# Shaping a minibinder against dihydroneopterin aldolase

The target was 7,8-dihydroneopterin aldolase from Actinomycetes, an enzyme of folate biosynthesis. The site lay mainly on two helices and the loop between them, a surface of mixed nonpolar and charged residues.

Target sequence: MFARHQSASGPTAGRGVRSEHTGAESVRPVRPARRDVIRLMGISAVGHHGVFEAEKREGQPFAVDVVMHVDVAEAAATDDLTKTVNYAEVGDLVAGFIMGEPFDLIETLADRIAGTILQTQPLAGTVEVTVHKPQAPLPHEFHDVQVTVVRDRADLEASR

Starting minibinder, 85 residues: MKIESFELAEPKEGQMPAYRVIVDGEEYQLQFIAPSNGYAYFVLYRVERSESGRRRLIEVAVFKVPIEELSEEKLKEIVLEKLSQ

Predicted complex (target, then binder):
């Protein structure tokens, strides 16, 4: 019984390597999508989010951070603002949500902000939204309470 | 499909303006979000009640209108368009 030294199972590997440097015709590679990040940090306003009646009546400061995963290579190459996320628009919408319809949970606020960003910024693939509630009514000394949600296009489609 | 009611709700303290909208017996809220770059941005919510009676706002659509074209008639047209998709 022969002991097999090794399996020669790669017949296609010996038939000519195809690369952009060895062919008679040059084939430009399709670059994988690159996921850069645009961060919009600390959009702040008074909002009325919270479960307690005093929070709904009096309001408190909130801040929101947005991290948008987007391939900016084309925008950078062409200096073309239509090839990237409109972060000025995002900032305006975030401030509007903070000051707008109050939600009981900052999880809900973060979720709705993320959904709106995905709907208005088609170039963003994944959005991370952090809501800060530093004056949350807790009986403790603390610096901040934060909730971060992460949403992508699949999450947007599933909510339909 | 027909809008049965389209009324500007009196804003509570700290709230942005919104319309209470009834279409085919279903309640919606059309919420102004913000102006940006010459557009007015809105989110259309379907209004639902949880088992405990809590009001829930389910995001149906987000859209923008050039501010110079903003009108109740235009908003009604867009709401019907979004609900028929």
């Amino acid at each position: 019984m022969f002991a097999r030294h090794q399996s020669a199972s790669g017949p296609t590997a010996g038939r000519g390597v195809r690369s952009e440097h060895t062919g008679a015709e040059s084939v430009r590679p399709v670059r994988p999508a690159r996921r850069d990040v645009i961060r919009l940090m600390g959009i702040s306003a008074v909002g009325h989010h919270g479960v307690f009646e005093a929070e709904k009546r009096e309001g408190q400061p909130f801040a929101v951070d947005v991290v948008m995963h987007v391939d900016v290579a084309e925008a950078a190459a062409t200096d073309d603002l239509t090839k990237t996320v409109n972060y000025a628009e995002v900032g305006d919408l975030v401030a509007g949500f903070i000051m707008g319809e109050p939600f009981d949970l900052i999880e809900t606020l973060a979720d709705r902000i993320a959904g709106t960003i995905l709907q208005t910024q088609p170039l963003a693939g994944t959005v991370e939204v952090t809501v800060h509630k530093p004056q949350a009514p807790l009986p403790h000394e603390f610096h901040d309470v934060q909730v971060t949600v992460v949403r992508d296009r699949a999450d947007l489609e599933a909510s339909r | 499909m027909k809008i049965e009611s389209f009324e500007l709700a009196e804003p509570k303290e700290g709230q942005m303006p919104a319309y209470r909208v009834i279409v085919d017996g279903e309640e919606y809220q059309l919420q102004f979000i913000a102006p940006s770059n010459g557009y007015a941005y809105f989110v259309l919510y379907r209004v639902e009640r949880s088992e405990s009676g809590r009001r829930r706002l389910i995001e149906v659509a987000v859209f923008k209108v050039p501010i110079e074209e903003l009108s109740e008639e235009k908003l009604k047209e867009i709401v019907l368009e979004k609900l028929s998709q």

All structures and outcomes here were computed, not measured in an assay. Each variant carried several swaps in the binder and was compared with the template, the best design up to that point.

## 1. E13K/I33S

The predicted outcome of E13K/I33S for target engagement was a large loss, and no reliable complex emerged. Binder loop residue E13 had only grazed target H48, whereas I33, on strand 3, had rested on target L93, G96 and F97. Small, polar serine probably covered that nonpolar patch poorly.

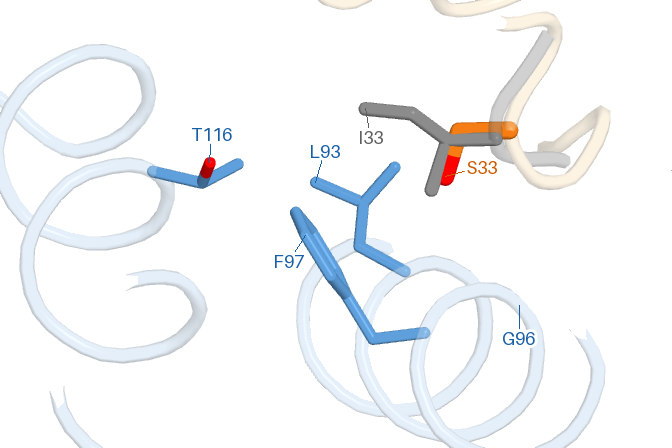
I33S overlaid on the template's pose near target L93, G96 and F97, with the old side chain gray, the new one orange and target residues blue. Only one of the repeated predictions is pictured each time, with dashes for its possible hydrogen bonds; the text follows the consensus of the predictions, so the two can differ.

## 2. P35A/R55N/E59K

Judged against the template, the modelled hold of P35A/R55N/E59K was far looser, with no dependable pose. Binder P35 and R55 had made marginal contacts, but E59, on strand 5, had hydrogen-bonded to target T116 and Q119. Lysine may have been repelled by nearby target R112.

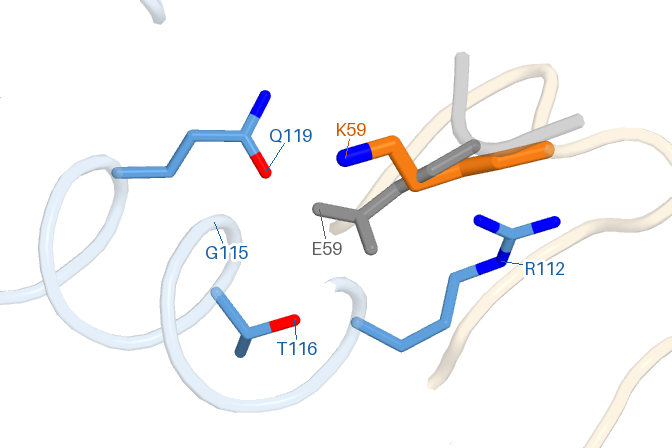
E59K with target R112, T116 and Q119.

## 3. I33L/V62S

Predicted affinity following I33L/V62S fell sharply, and the binder could not be placed with confidence. Leucine changed the side chain's branching over the nonpolar patch. Serine replaced a strand 5 valine that had lain against target T116 and Q119. Either could have spoiled the fit.

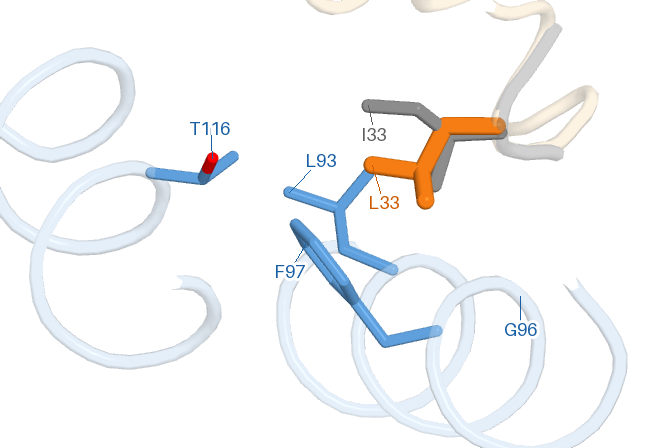
I33L with target L93, G96 and F97.

## 4. M16R/A34M/L44F

The computed result of M16R/A34M/L44F was a large loss, again without a trustworthy pose. Binder M16 had touched target G100, A34 had touched target L93, and L44 had no steady partner. Added charge or bulk may have disrupted those close contacts.

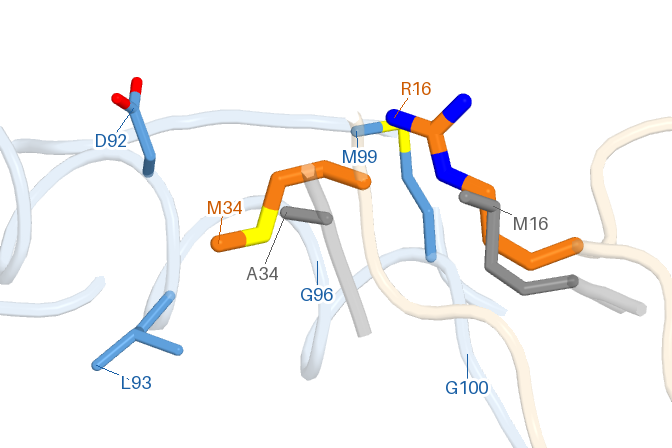
M16R and A34M with target D92, L93, G96, M99 and G100.

## 5. Q15K/Y45F

The predicted hold of Q15K/Y45F was about as firm as the template's, and neither swap was kept. Binder position 15 traded packing on target P102 for a brush with target M99, and binder M16 left target G100. Position 45 remained marginal. These loop contacts seemed dispensable.

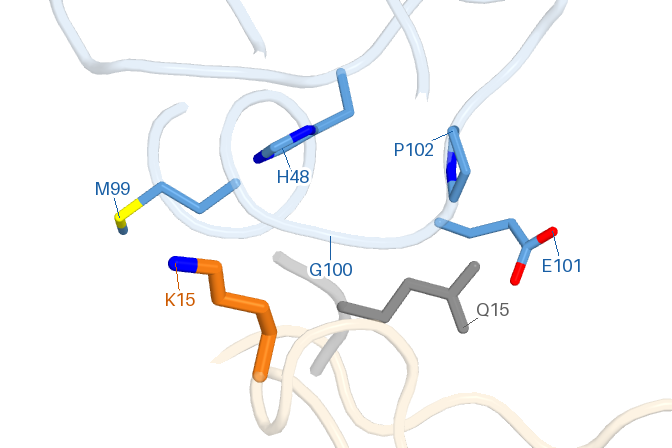
Q15K with target H48, M99, G100 and P102.

## 6. Y45F/L57K

Computed affinity decreased with Y45F/L57K. On strand 5, K57 kept its backbone hydrogen bond to target R112 and replaced packing on target E101 with a salt bridge. The binder's loop contacts with target G100 and P102 disappeared. Since variant 5 had tolerated Y45F, the lysine was the likelier cause, despite its new ion pair.

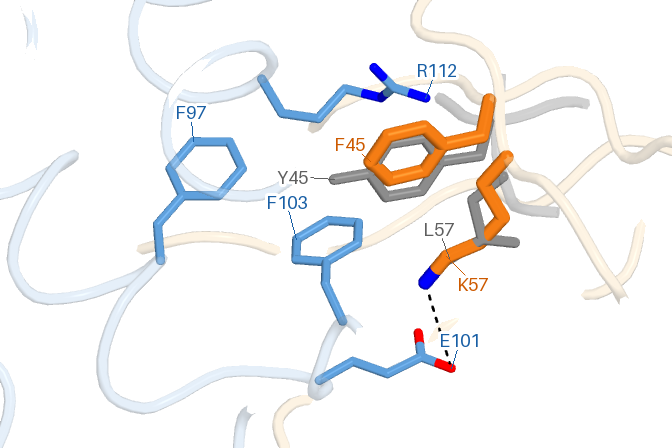
L57K and Y45F with target F97, E101, F103 and R112.

## 7. E13F/Y41R

For E13F/Y41R, the predicted outcome was a large loss, with no convincing complex. Binder E13 had been peripheral, but Y41, on strand 4, had packed against target E89 and L93 and hydrogen-bonded to E89. Arginine offered a complementary charge but probably could not replace the ring.

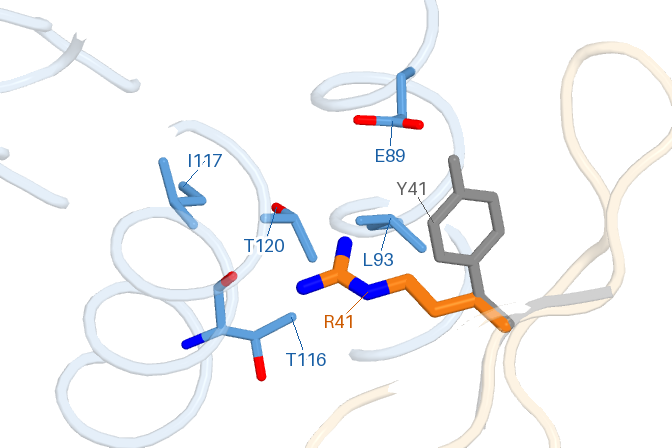
Y41R overlaid on the template's pose near target E89, L93 and T120.

## 8. Y19F/E59D

Against the template, the modelled grip of Y19F/E59D was far firmer, and this variant became the template. Binder position 19 had no steady contact before or after. The shorter D59 exchanged hydrogen bonds to target T116 and Q119 for a salt bridge with target R112, the likeliest source of the gain. Binder M16 also picked up target M99.

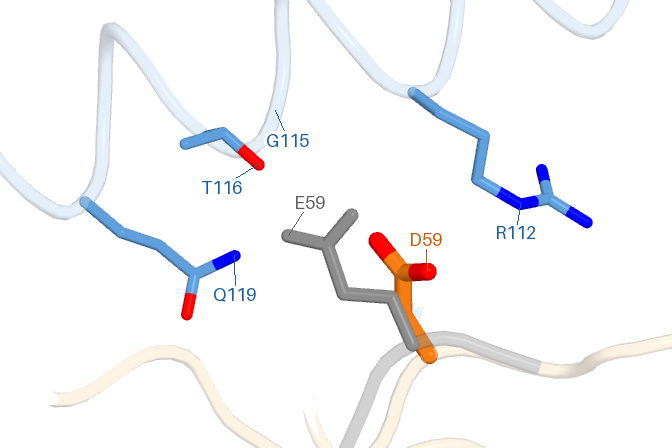
E59D with target R112, T116 and Q119.

## 9. Q29R/S36I

Predicted affinity dropped steeply after Q29R/S36I. On strand 3, R29 turned a hydrogen bond with target E101 into a salt bridge. I36 packed on target E89, D92 and L93 but gave up serine's hydrogen bond to D92. Binder A34 lost target L93, and binder Y41 lost its packing on target E89, suggesting that isoleucine crowded its neighbours.

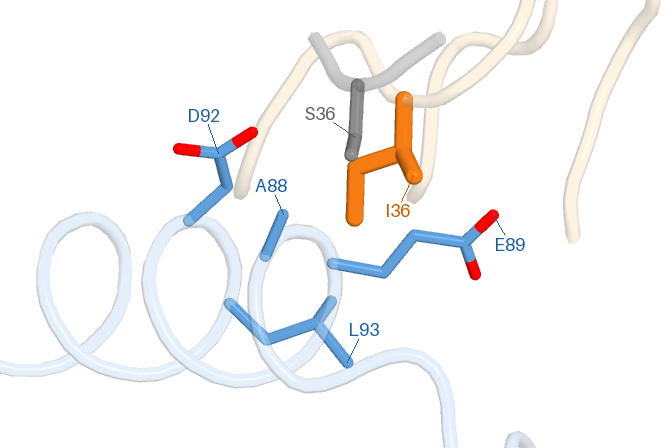
S36I with target E89, D92 and L93.

## 10. A9K/Q29I

The computed outcome of A9K/Q29I was an improvement, and both swaps were carried forward. Binder loop position 9, previously without a steady partner, formed a salt bridge with target E101, while I29 replaced a hydrogen bond to E101 with packing. Binder Q31 gained a hydrogen bond to that residue's backbone. Engaging both the charge and the carbon chain of the glutamate plausibly helped.

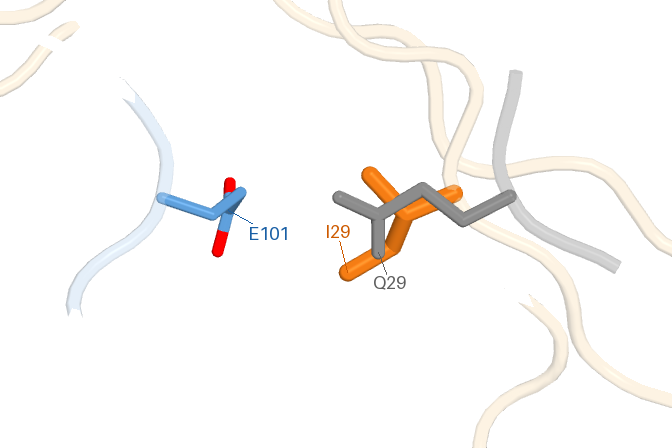
Q29I with target E101.

## 11. G14I/V43L

The predicted hold of G14I/V43L was far looser than the template's. Binder I14 only skimmed target H48 and M99, L43 touched target F97 as valine had, and binder V62 lost target T116. These modest changes did not explain so large a drop.

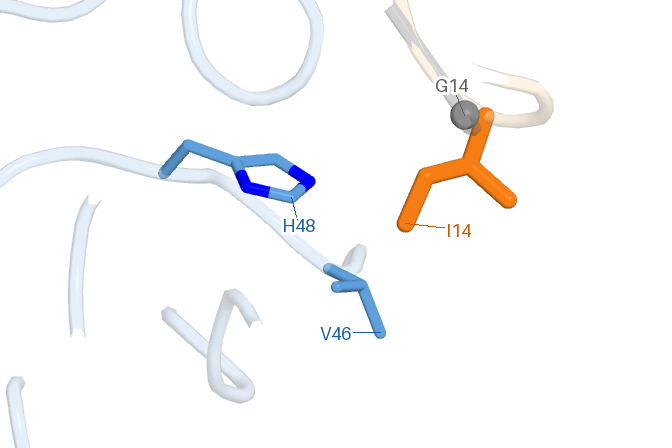
G14I with target V46 and H48.

## 12. M16T/A34P/Y41D

Modelled affinity decreased greatly with M16T/A34P/Y41D. Binder T16 kept a backbone hydrogen bond with target M99 but lost target G96, and P34 gave up alanine's packing on target D92 and L93. D41 removed the ring and set a negative charge beside target E89, probably causing repulsion. A new salt bridge from binder K64 to E89 did not compensate.

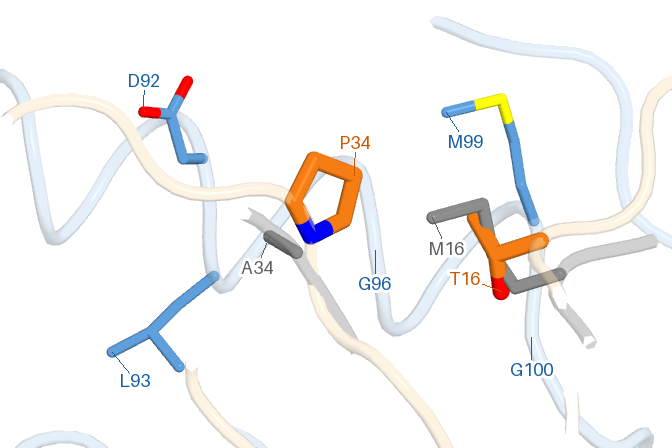
M16T and A34P with target D92, L93, G96 and M99.

## 13. I33M/R54M

The predicted effect of I33M/R54M on engagement was a loss. Binder M33 still covered target G96 and F97 but no longer L93. On strand 5, M54 could not keep arginine's salt bridge with target D104. Either missing contact could have mattered.

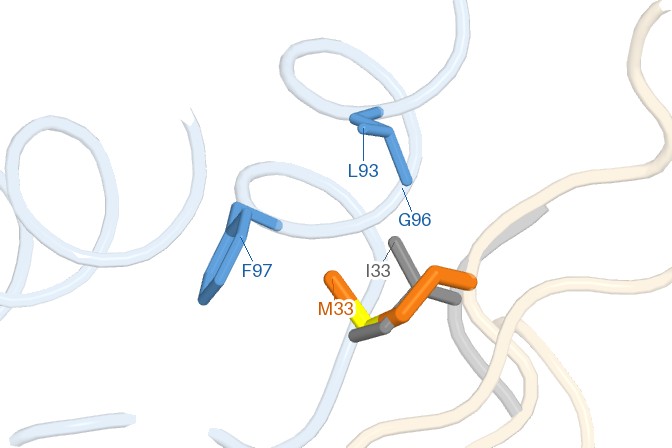
I33M with target L93, G96 and F97.

## 14. I33F/A34D/L57D

Relative to the template, the computed hold of I33F/A34D/L57D was far looser, and the pose was uncertain. Binder A34 had lain against target D92 and L93, and L57 against target E101 and F103. Both aspartates therefore risked meeting like charges, while F33 may have been too bulky.

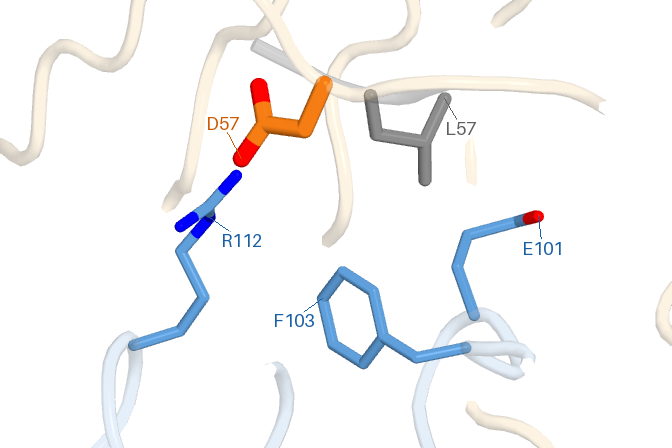
L57D overlaid on the template's pose near target E101, F103 and R112.

## 15. P11Q/Q15M/Y41F

Predicted affinity increased with P11Q/Q15M/Y41F, which became the template. In the binder's loop, Q11 grazed target E101, M15 stayed on target H48, and K12 gained target R57. Binder F41 lacked the hydrogen bond to target E89 but kept packing on E89 and L93 and added T120. The ring apparently mattered more than its hydroxyl.

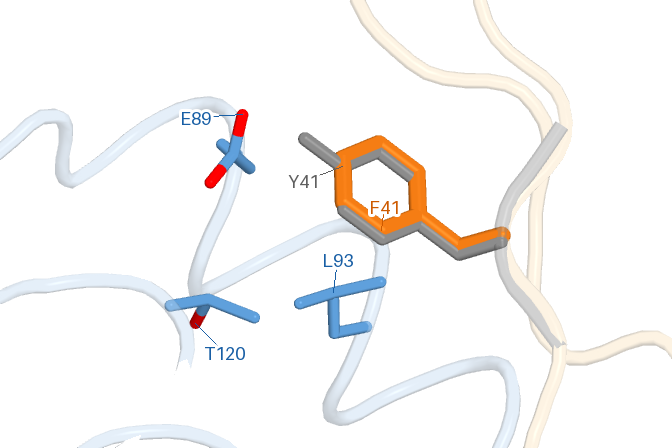
Y41F with target E89, L93 and T120.

## 16. K9M/K12P/I29V

The modelled outcome of K9M/K12P/I29V was a loss. Binder M9 surrendered the salt bridge to target E101, and the shorter V29 no longer reached that residue steadily. P12 kept target H48 but lost R57. The first two changes mirrored variant 10, supporting a role for the contacts around E101.

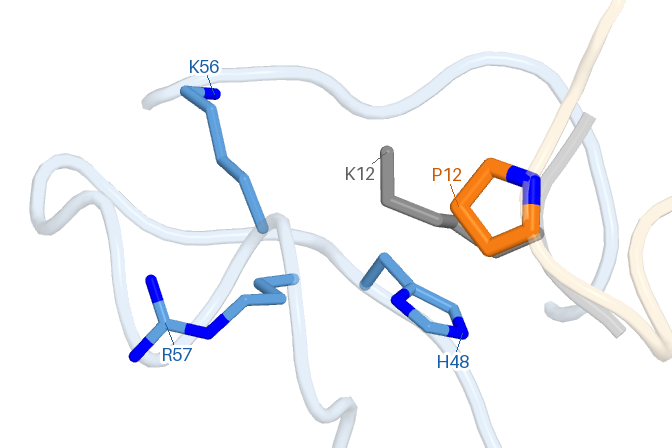
K12P with target H48, K56 and R57.

## 17. M15Q/V62K

Compared with the template, M15Q/V62K had a looser predicted hold. Binder Q15 still touched target H48. K62 hydrogen-bonded to target T116 and Q119 but lost valine's packing on T116, while binder S36 left target D92 and binder F41 left target E89. The long lysine may have shifted the sheet.

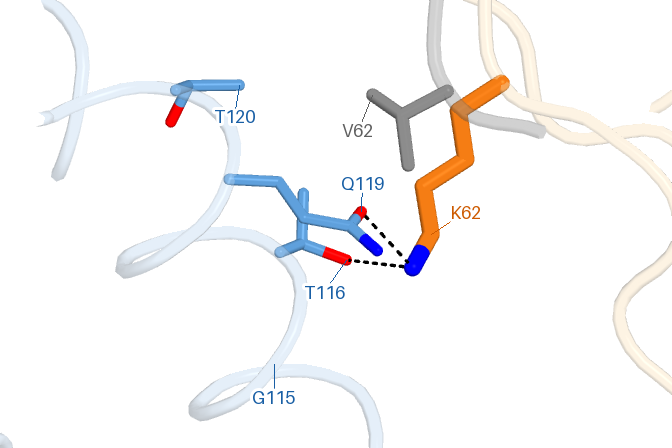
V62K with target T116, Q119 and T120.

## What the target wanted

The best design was variant 15, which combined A9K/P11Q/Q15M/Y19F/Q29I/Y41F/E59D and was predicted to bind far better than the starting design.

Final sequence: MKIESFELKEQKEGMMPAFRVIVDGEEYILQFIAPSNGYAFFVLYRVERSESGRRRLIDVAVFKVPIEELSEEKLKEIVLEKLSQ

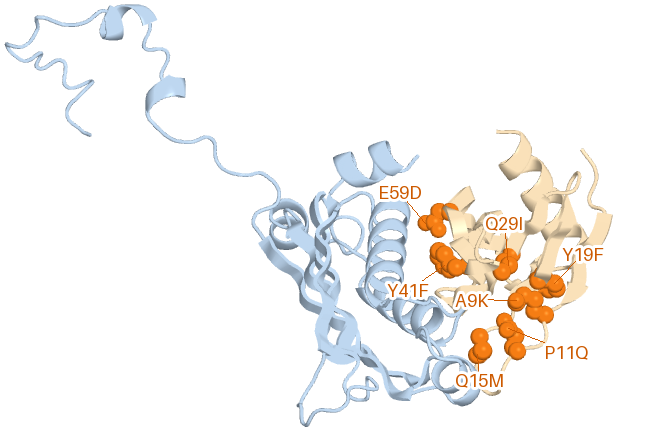
The final complex, with the target pale blue, the binder pale orange and side chains changed from the start as orange spheres.

Because swaps came in groups, each position's contribution remained an inference. The predictions favored a closely fitted nonpolar centre: binder I33 over target L93, G96 and F97, a small A34 beside it, an aromatic ring at 41, and V43 on target F97. Binder M16, L57 and V62 extended the packing, and S36 supplied a small polar partner for target D92.

Around that centre, they favored complementary charges: binder D59 for target R112, binder R54 for target D104, and binder K9 and R55 for target E101, with binder I29 packed alongside.

They disfavored variants that replaced binder I33, enlarged 34 or 36, put a charge at 41 or 57, or put lysine at 59 or 62. A new salt bridge did not ensure a predicted gain, particularly where packing was lost.